# Fitting an antibody to a Variovorax DUF1508 protein

The binder, an antibody Fv, covers an exposed strand near the N-terminus of a DUF1508 domain-containing protein from Variovorax, along with a neighboring helix and the loop leading into it. This surface offers backbone for pairing, hydrophobic patches and charges of both signs. All structures and binding outcomes here are computed, not measured.

Target: MKFVVIPELRGRWIWELKDDDGRTLSRSTMSYGDREQALKVIQAMRRAVLKAPIIDPLGGLCEDPAAPGTGLAKPSANNKK

Starting antibody: VH: QVQLVQSGAEVKKPGSSVKVSCKASGGIISDLLVSWVRQAPGQGLEWMGWILPVAGKTNYAQKFQGRVIITADESSNTAYMELNSLKSEDTAVYYCAKGPEVVVVDVDGNEYDNKDIWGQGTMVTVSS VL: DIVLTQTPLSLPVSLGDQASISCRSSQSLVSESGNNYLHWYLQKPGQSPKLLIYKASNRASGVPDRFSGSGSGTDFTLKISRVEAEDLGVYFCSQSFDMPALTFGAGTKLELK

Modelled complex:
């Protein structure tokens, strides 16, 4: 997988994350004022992504996707089993 | 250490087409932003376009829009520039080049260095 | 489009001289982060162009420290502190601020008197 920084008009830059087949997995939602700004965002994501929690639409933490149909742990789920 | 090696000189008639090749070694052509630049005898440098194959993106100078086609072939690790409807004023040396800007970063954070790489140039002569 | 104007077009020197080459842009080349997208190339006779200076003031790998770049916005200068025989050739400025429209200056020929 690779990040690609892509020039746009008026000195703007975007980024895309490509898989090994060339498919776009993710892209910047905004353009950046130069290439270095886009690179800084990429480096910040690389440092942070492994630690980022996965959160459901209601703000709850998503459990390991390998779990076989057990309910999600809820914030009040200390008595849950 | 990326190197760019171009195809040999060509002599063409007006109205014909030329396709110049640019083979990368020591790197993967798909990871390079490859520009094409030409230089008429005794003249300056004129940018024609670029390709970034990993992004599936090409861009052409307005002057050449509709006459130039820039492509890349991953299996041969080669970029191509085809110029159609040749005129005598298209007589020039044609260069492929990778500039110093980093455009690909792998997930481990490796980048290309700030060194430019130019092909050796391909003389295209258009005469009747 | 961005126009780059180089002066002088021809610069006769003796070996050991200082040399100074100007590049003026019709538009500012400075980004929001303060980077100047102006580059300098040397083309020796019979060779491809080679990068000397990128982003106004940064020497490319392997470029001797007698080459220096300065300037910001619209006015840029390349200086050679002590010209050597290997420095002779044509110097081009280039901009990459507004891609895809790369632009080159007309060139400055550095030649012996």

H: and L: mark heavy- and light-chain residues, numbered sequentially along each chain; target residues have no prefix. Initially, CDR-H3 pairs with the backbone of F3 and V5, CDR-H2 covers V4, I6 and P7, and CDR-L1 meets the stretch from G33 to Q37. Each mutant is built on the running best and compared with it.

## 1. What does H:V107L + L:D98N do?

Predicted affinity hardly changes, so the starting design stays. The longer H:L107 reaches F3 while keeping its contact with M1 and its backbone hydrogen bond to R46. L:N98 loses the aspartate's bond to the R10 backbone, and L:N35 releases E36, possibly offsetting the added packing.

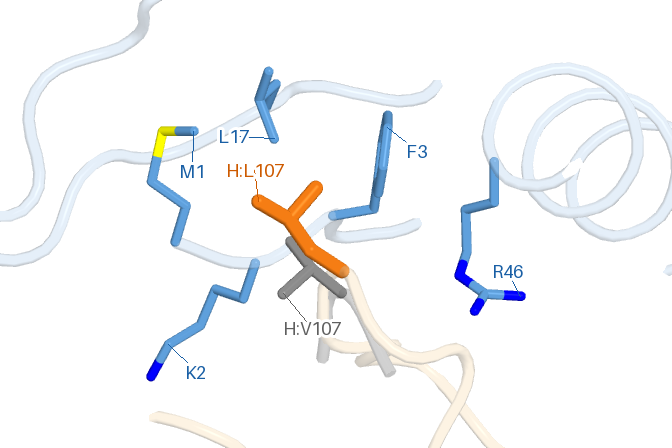
H:V107L beside M1, F3 and R46, with the old side chain gray, the new one orange and target residues blue. The close-ups each come from a single predicted structure, whose polar contacts are dashed; the description keeps to bonds found in a majority of the models.

## 2. How does H:E101K + H:D106Y + L:K55R fare?

It is expected to bind about equally well and is set aside. H:K101 lies closer against R35, while H:Y106 turns glancing contacts into packing with K2 and a backbone bond to R46. L:R55, like the lysine, pairs with E36 near the positive R35. Elsewhere, H:V105 gains helix contacts, but H:L33 leaves P7 and H:D108 leaves R46.

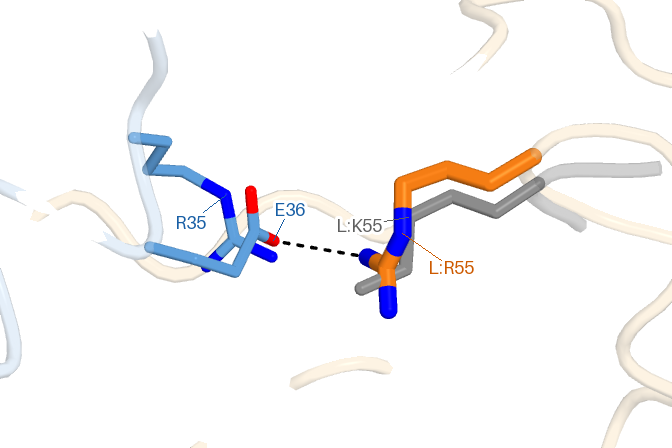
L:K55R with target R35 and E36.

## 3. What comes of L:E32G + L:M99Y?

By the model, binding is about as likely as before, and neither substitution is kept. Glycine removes the side chain that paired with R12, and tyrosine replaces a flexible methionine resting on P7 and W13. The mutant cannot be placed reliably on the target, so its contacts offer no explanation.

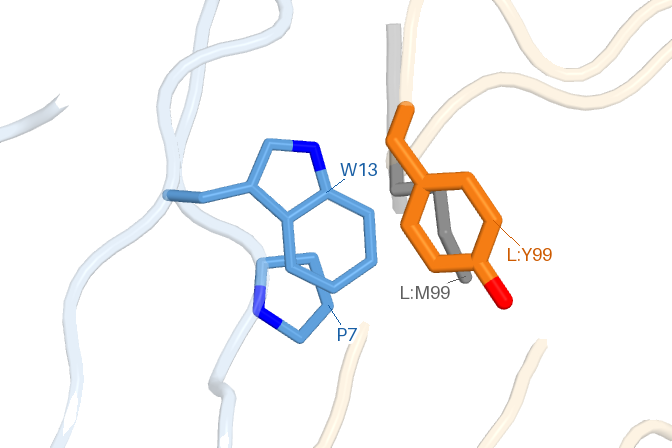
L:M99Y with target P7 and W13.

## 4. What happens with H:A55G + H:V102I?

Predicted affinity holds level, leaving the start as the running best. Glycine deletes the methyl group that touched I6, while isoleucine enlarges a residue whose backbone bonded to R35. The modelled arrangement is too uncertain to say what replaces these contacts.

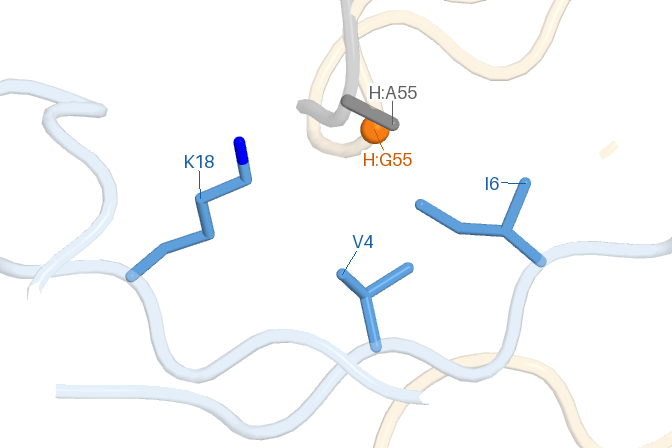
H:A55G near target V4, I6 and K18.

## 5. How does H:L52F + H:V103L compare?

Predicted affinity rises, and this becomes the running best. H:L52 only grazed the strand, whereas phenylalanine sits against V4. H:L103 keeps the backbone pairing with V5 but moves its side-chain contact from V5 to W13. Larger hydrophobic groups plausibly fill this surface better, though neither substitution can be credited alone.

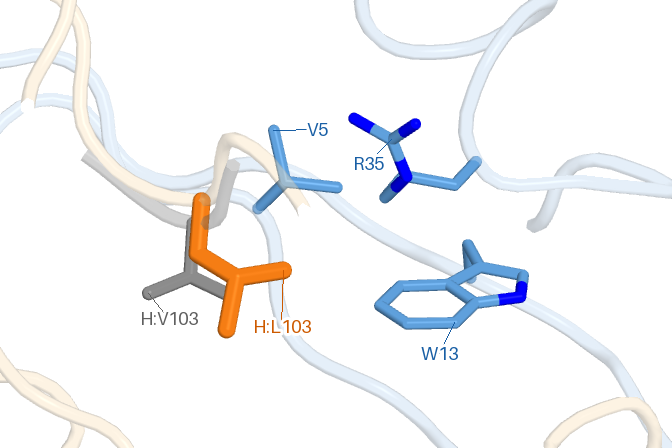
H:V103L among target V5, W13 and R35.

## 6. What is the effect of H:D106S + H:E111D?

The mutant is expected to be a stronger binder, and both substitutions carry forward. H:S106 makes a backbone hydrogen bond to R46, which the aspartate only brushed. H:D111 forms a salt bridge with R46, where the glutamate had merely skimmed Q43. H:V105 also settles against I42. The placement of acidic groups around R46 may matter more than total negative charge.

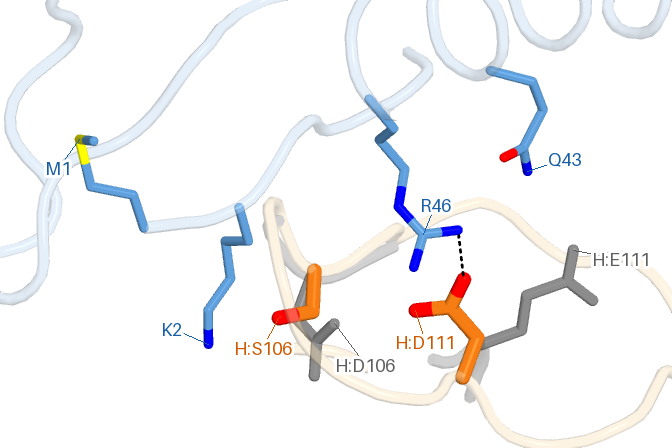
H:D106S + H:E111D with target M1, K2, Q43 and R46.

## 7. Where does H:D31Q + H:D108L + L:K55H lead?

Predicted affinity falls, so mutant 6 remains the running best. H:Q31 still touches K2 but cannot form the salt bridge, and L:H55 gives up the bridge to E36. H:L108 adds only a faint contact with R46 where the aspartate had nothing steady. The lost charge pairs are a likely cause.

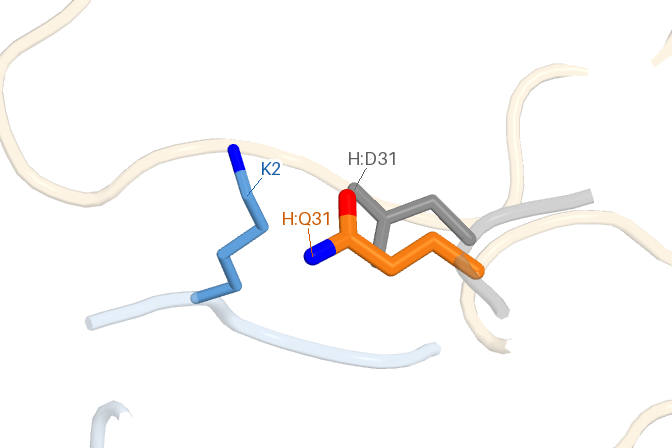
H:D31Q beside target K2.

## 8. What does H:V102E + L:P100M do?

Little changes in predicted affinity, and the pair is not adopted. Unlike the proline, L:M100 reaches P7, E8 and L9. H:E102 bonds to R35 through its backbone, where valine grazed L39. These gains may be cancelled as H:K57 loses its bonds to P7 and E8, and H:E101 loses the salt bridge it had formed with R35.

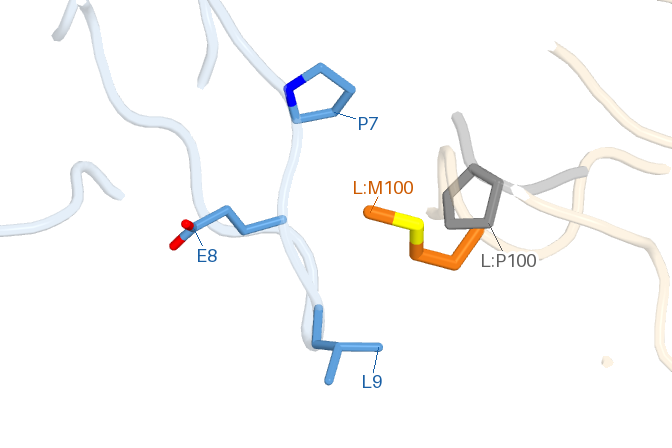
L:P100M alongside target P7, E8 and L9.

## 9. How does H:V54I + L:E32A + L:P100M fare?

By the model it is more likely to bind, and it becomes the running best. H:I54 extends its packing from V4 to K2 and K18, and L:M100 lies against P7 and E8. L:A32 trades the glutamate's contacts, including its R12 salt bridge, for a backbone bond to D34. Broader packing may explain the gain, although L:P100M brought no net benefit with a different partner in mutant 8.

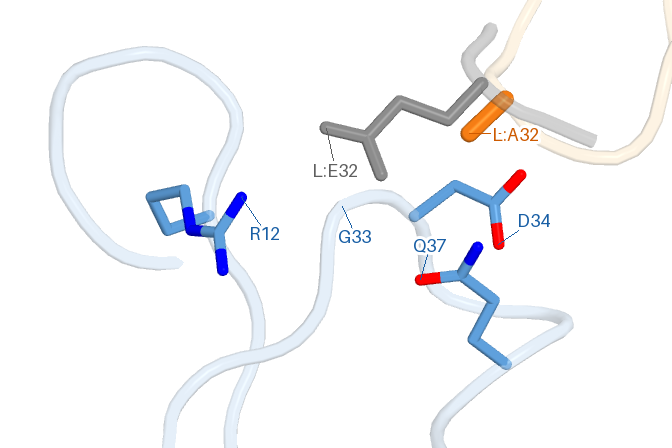
L:E32A with target R12, G33, D34 and Q37.

## 10. What comes of H:I28S + H:L103K + L:S33N?

A weaker binder is expected, so mutant 9 stays. H:K103 loses both the backbone pairing with V5 and the packing against W13, suggesting that a charge suits this hydrophobic site poorly. H:S28 drops a marginal contact with K2. L:N33 still hydrogen-bonds to D34, though no longer through its backbone.

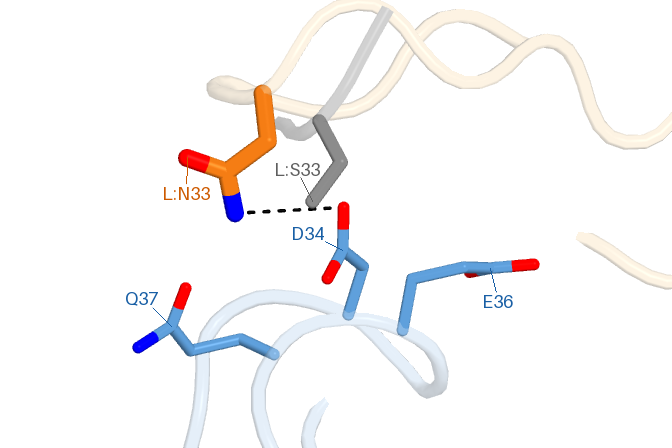
L:S33N near target D34, E36 and Q37.

## 11. What happens with H:D31Y + L:S31R?

Binding becomes less likely by the model, and the pair is dropped. H:Y31 rests on K2 without the salt bridge, while L:R31 touches G11 and D34 but lacks the serine's hydrogen bond to D34. The bridges from H:E101 to R35 and H:D111 to R46 also disappear. Added bulk seems a poor exchange for these polar contacts.

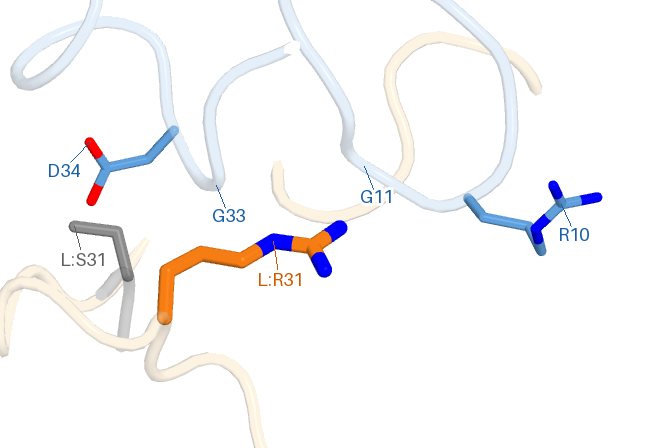
L:S31R among target R10, G11, G33 and D34.

## 12. How does H:E101P + H:S106R compare?

Predicted affinity falls sharply, and the running best is unchanged. H:P101 abandons R35, H:R106 loses the backbone bond to R46, and the antibody shifts, undoing its backbone pairing with F3 and V5. Proline may distort CDR-H3, or arginine may be repelled by K2 and R46; this mutant cannot separate the two.

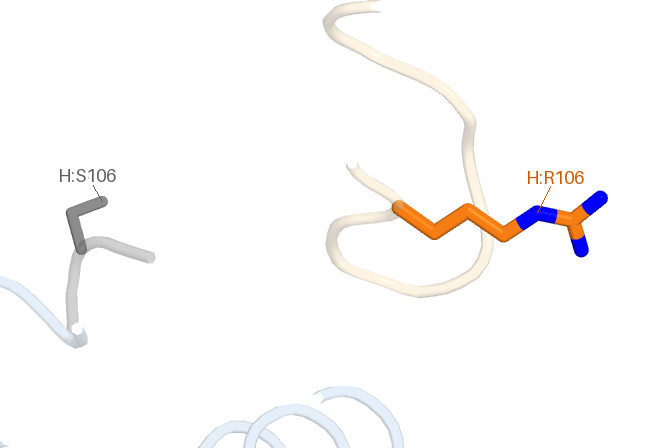
H:S106R, with the previous binder superimposed on the new pose.

## 13. What is the effect of H:E101W + L:Y37E?

Expected binding stays much the same, and mutant 9 is retained. H:W101 lies against R35 without a salt bridge. L:E37 replaces the tyrosine's packing and hydrogen bond with a negative charge near E36. New contacts from H:V102 to R35 and H:L103 to V5 may compensate, but do not fully explain this tolerance.

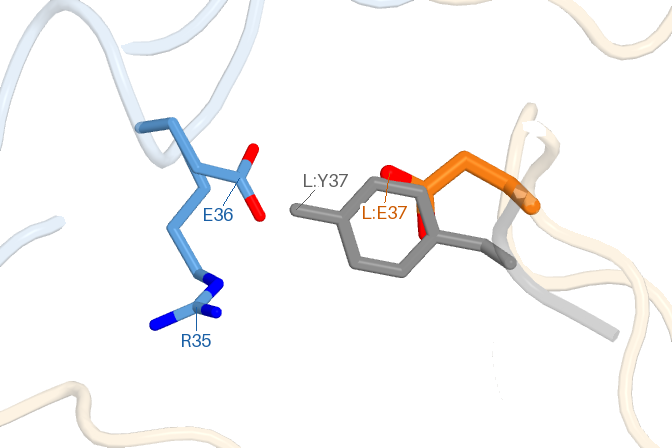
L:Y37E beside target R35 and E36.

## 14. Where does H:D31E + L:Y37F lead?

This is expected to be a much weaker binder and is discarded. H:E31 preserves the K2 salt bridge. L:F37, lacking the hydroxyl, loses the bond to E36 and most of its packing, while R35 loses its bridge to H:E101 and its bond to the L:S96 backbone. Mutant 13 tolerated similar losses, so the contacts leave the size of this drop unexplained.

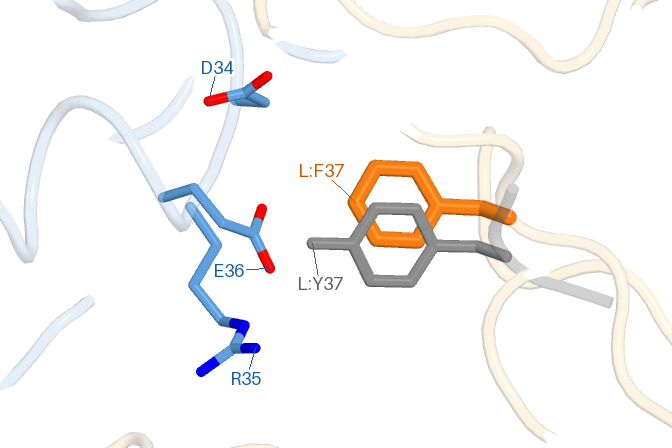
L:Y37F with target D34, R35 and E36.

## 15. What does H:I54F + L:S96A + L:M100G do?

Predicted affinity falls steeply, and none of the substitutions is kept. H:F54 touches the same residues as isoleucine. L:A96 keeps its backbone bond to R35 but loses the one made by the hydroxyl, and L:G100 no longer reaches P7 and E8. Lost contacts and a more flexible CDR-L3 could be responsible, though a cost from the phenylalanine cannot be excluded.

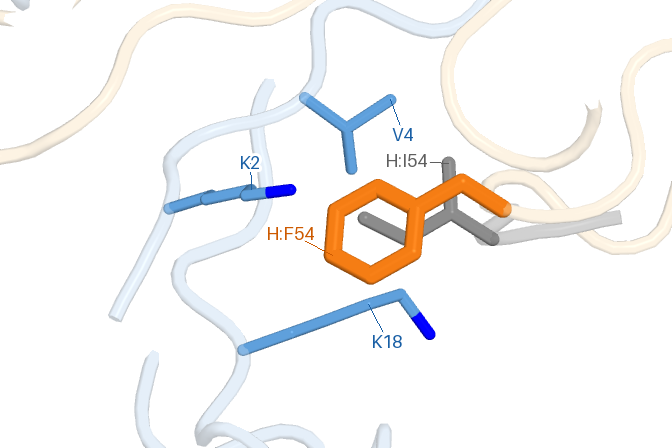
H:I54F against target K2, V4 and K18.

## Which design comes out best?

Mutant 9 does, carrying H:L52F + H:V54I + H:V103L + H:D106S + H:E111D + L:E32A + L:P100M. It is expected to be a much stronger binder than the start, with moderate confidence in its modelled interface.

Final antibody: VH: QVQLVQSGAEVKKPGSSVKVSCKASGGIISDLLVSWVRQAPGQGLEWMGWIFPIAGKTNYAQKFQGRVIITADESSNTAYMELNSLKSEDTAVYYCAKGPEVLVVSVDGNDYDNKDIWGQGTMVTVSS VL: DIVLTQTPLSLPVSLGDQASISCRSSQSLVSASGNNYLHWYLQKPGQSPKLLIYKASNRASGVPDRFSGSGSGTDFTLKISRVEAEDLGVYFCSQSFDMMALTFGAGTKLELK

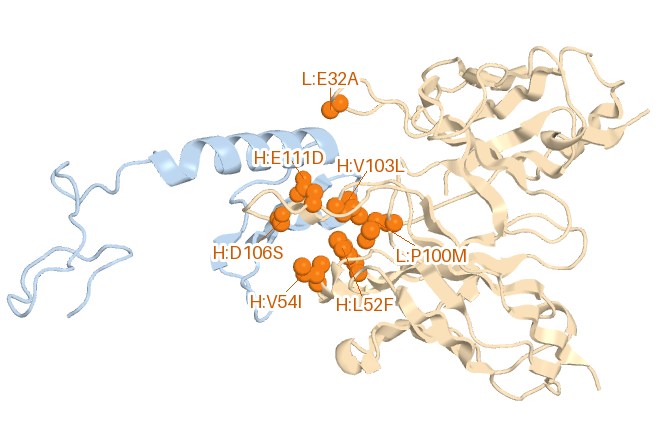
The final complex, with the target pale blue, the binder pale orange and side chains that differ from the start as orange spheres.

## What does this target want from a binder?

The predictions favor a CDR-H3 that runs along the target's first strand, with H:L103, H:V105 and H:V107 pairing with the backbone of V5, F3 and M1. Hydrophobic side chains surround this seam: H:L103 on W13, H:F52 and H:I54 on V4, and H:W50, L:M99 and L:M100 on P7.

Around that core, they favor H:D31 opposite K2, H:D111 and a small H:S106 at R46, and a positive side chain such as L:K55 beside E36. Small hydrogen-bonding residues appear to suit the start of the helix, with L:S31 and L:S33 at D34 and L:S96 at R35. H:E101 and L:Y37 also bind here in the model, although one joint replacement is tolerated.

The predictions argue against removing the charge pairs at K2 and E36, disturbing CDR-H3 with H:P101, H:K103 or H:R106, and stripping side chains from CDR-L3. Even the conservative-looking H:D31E + L:Y37F is costly. Since every mutant combines substitutions, these preferences are firmer for the combinations than for any single residue.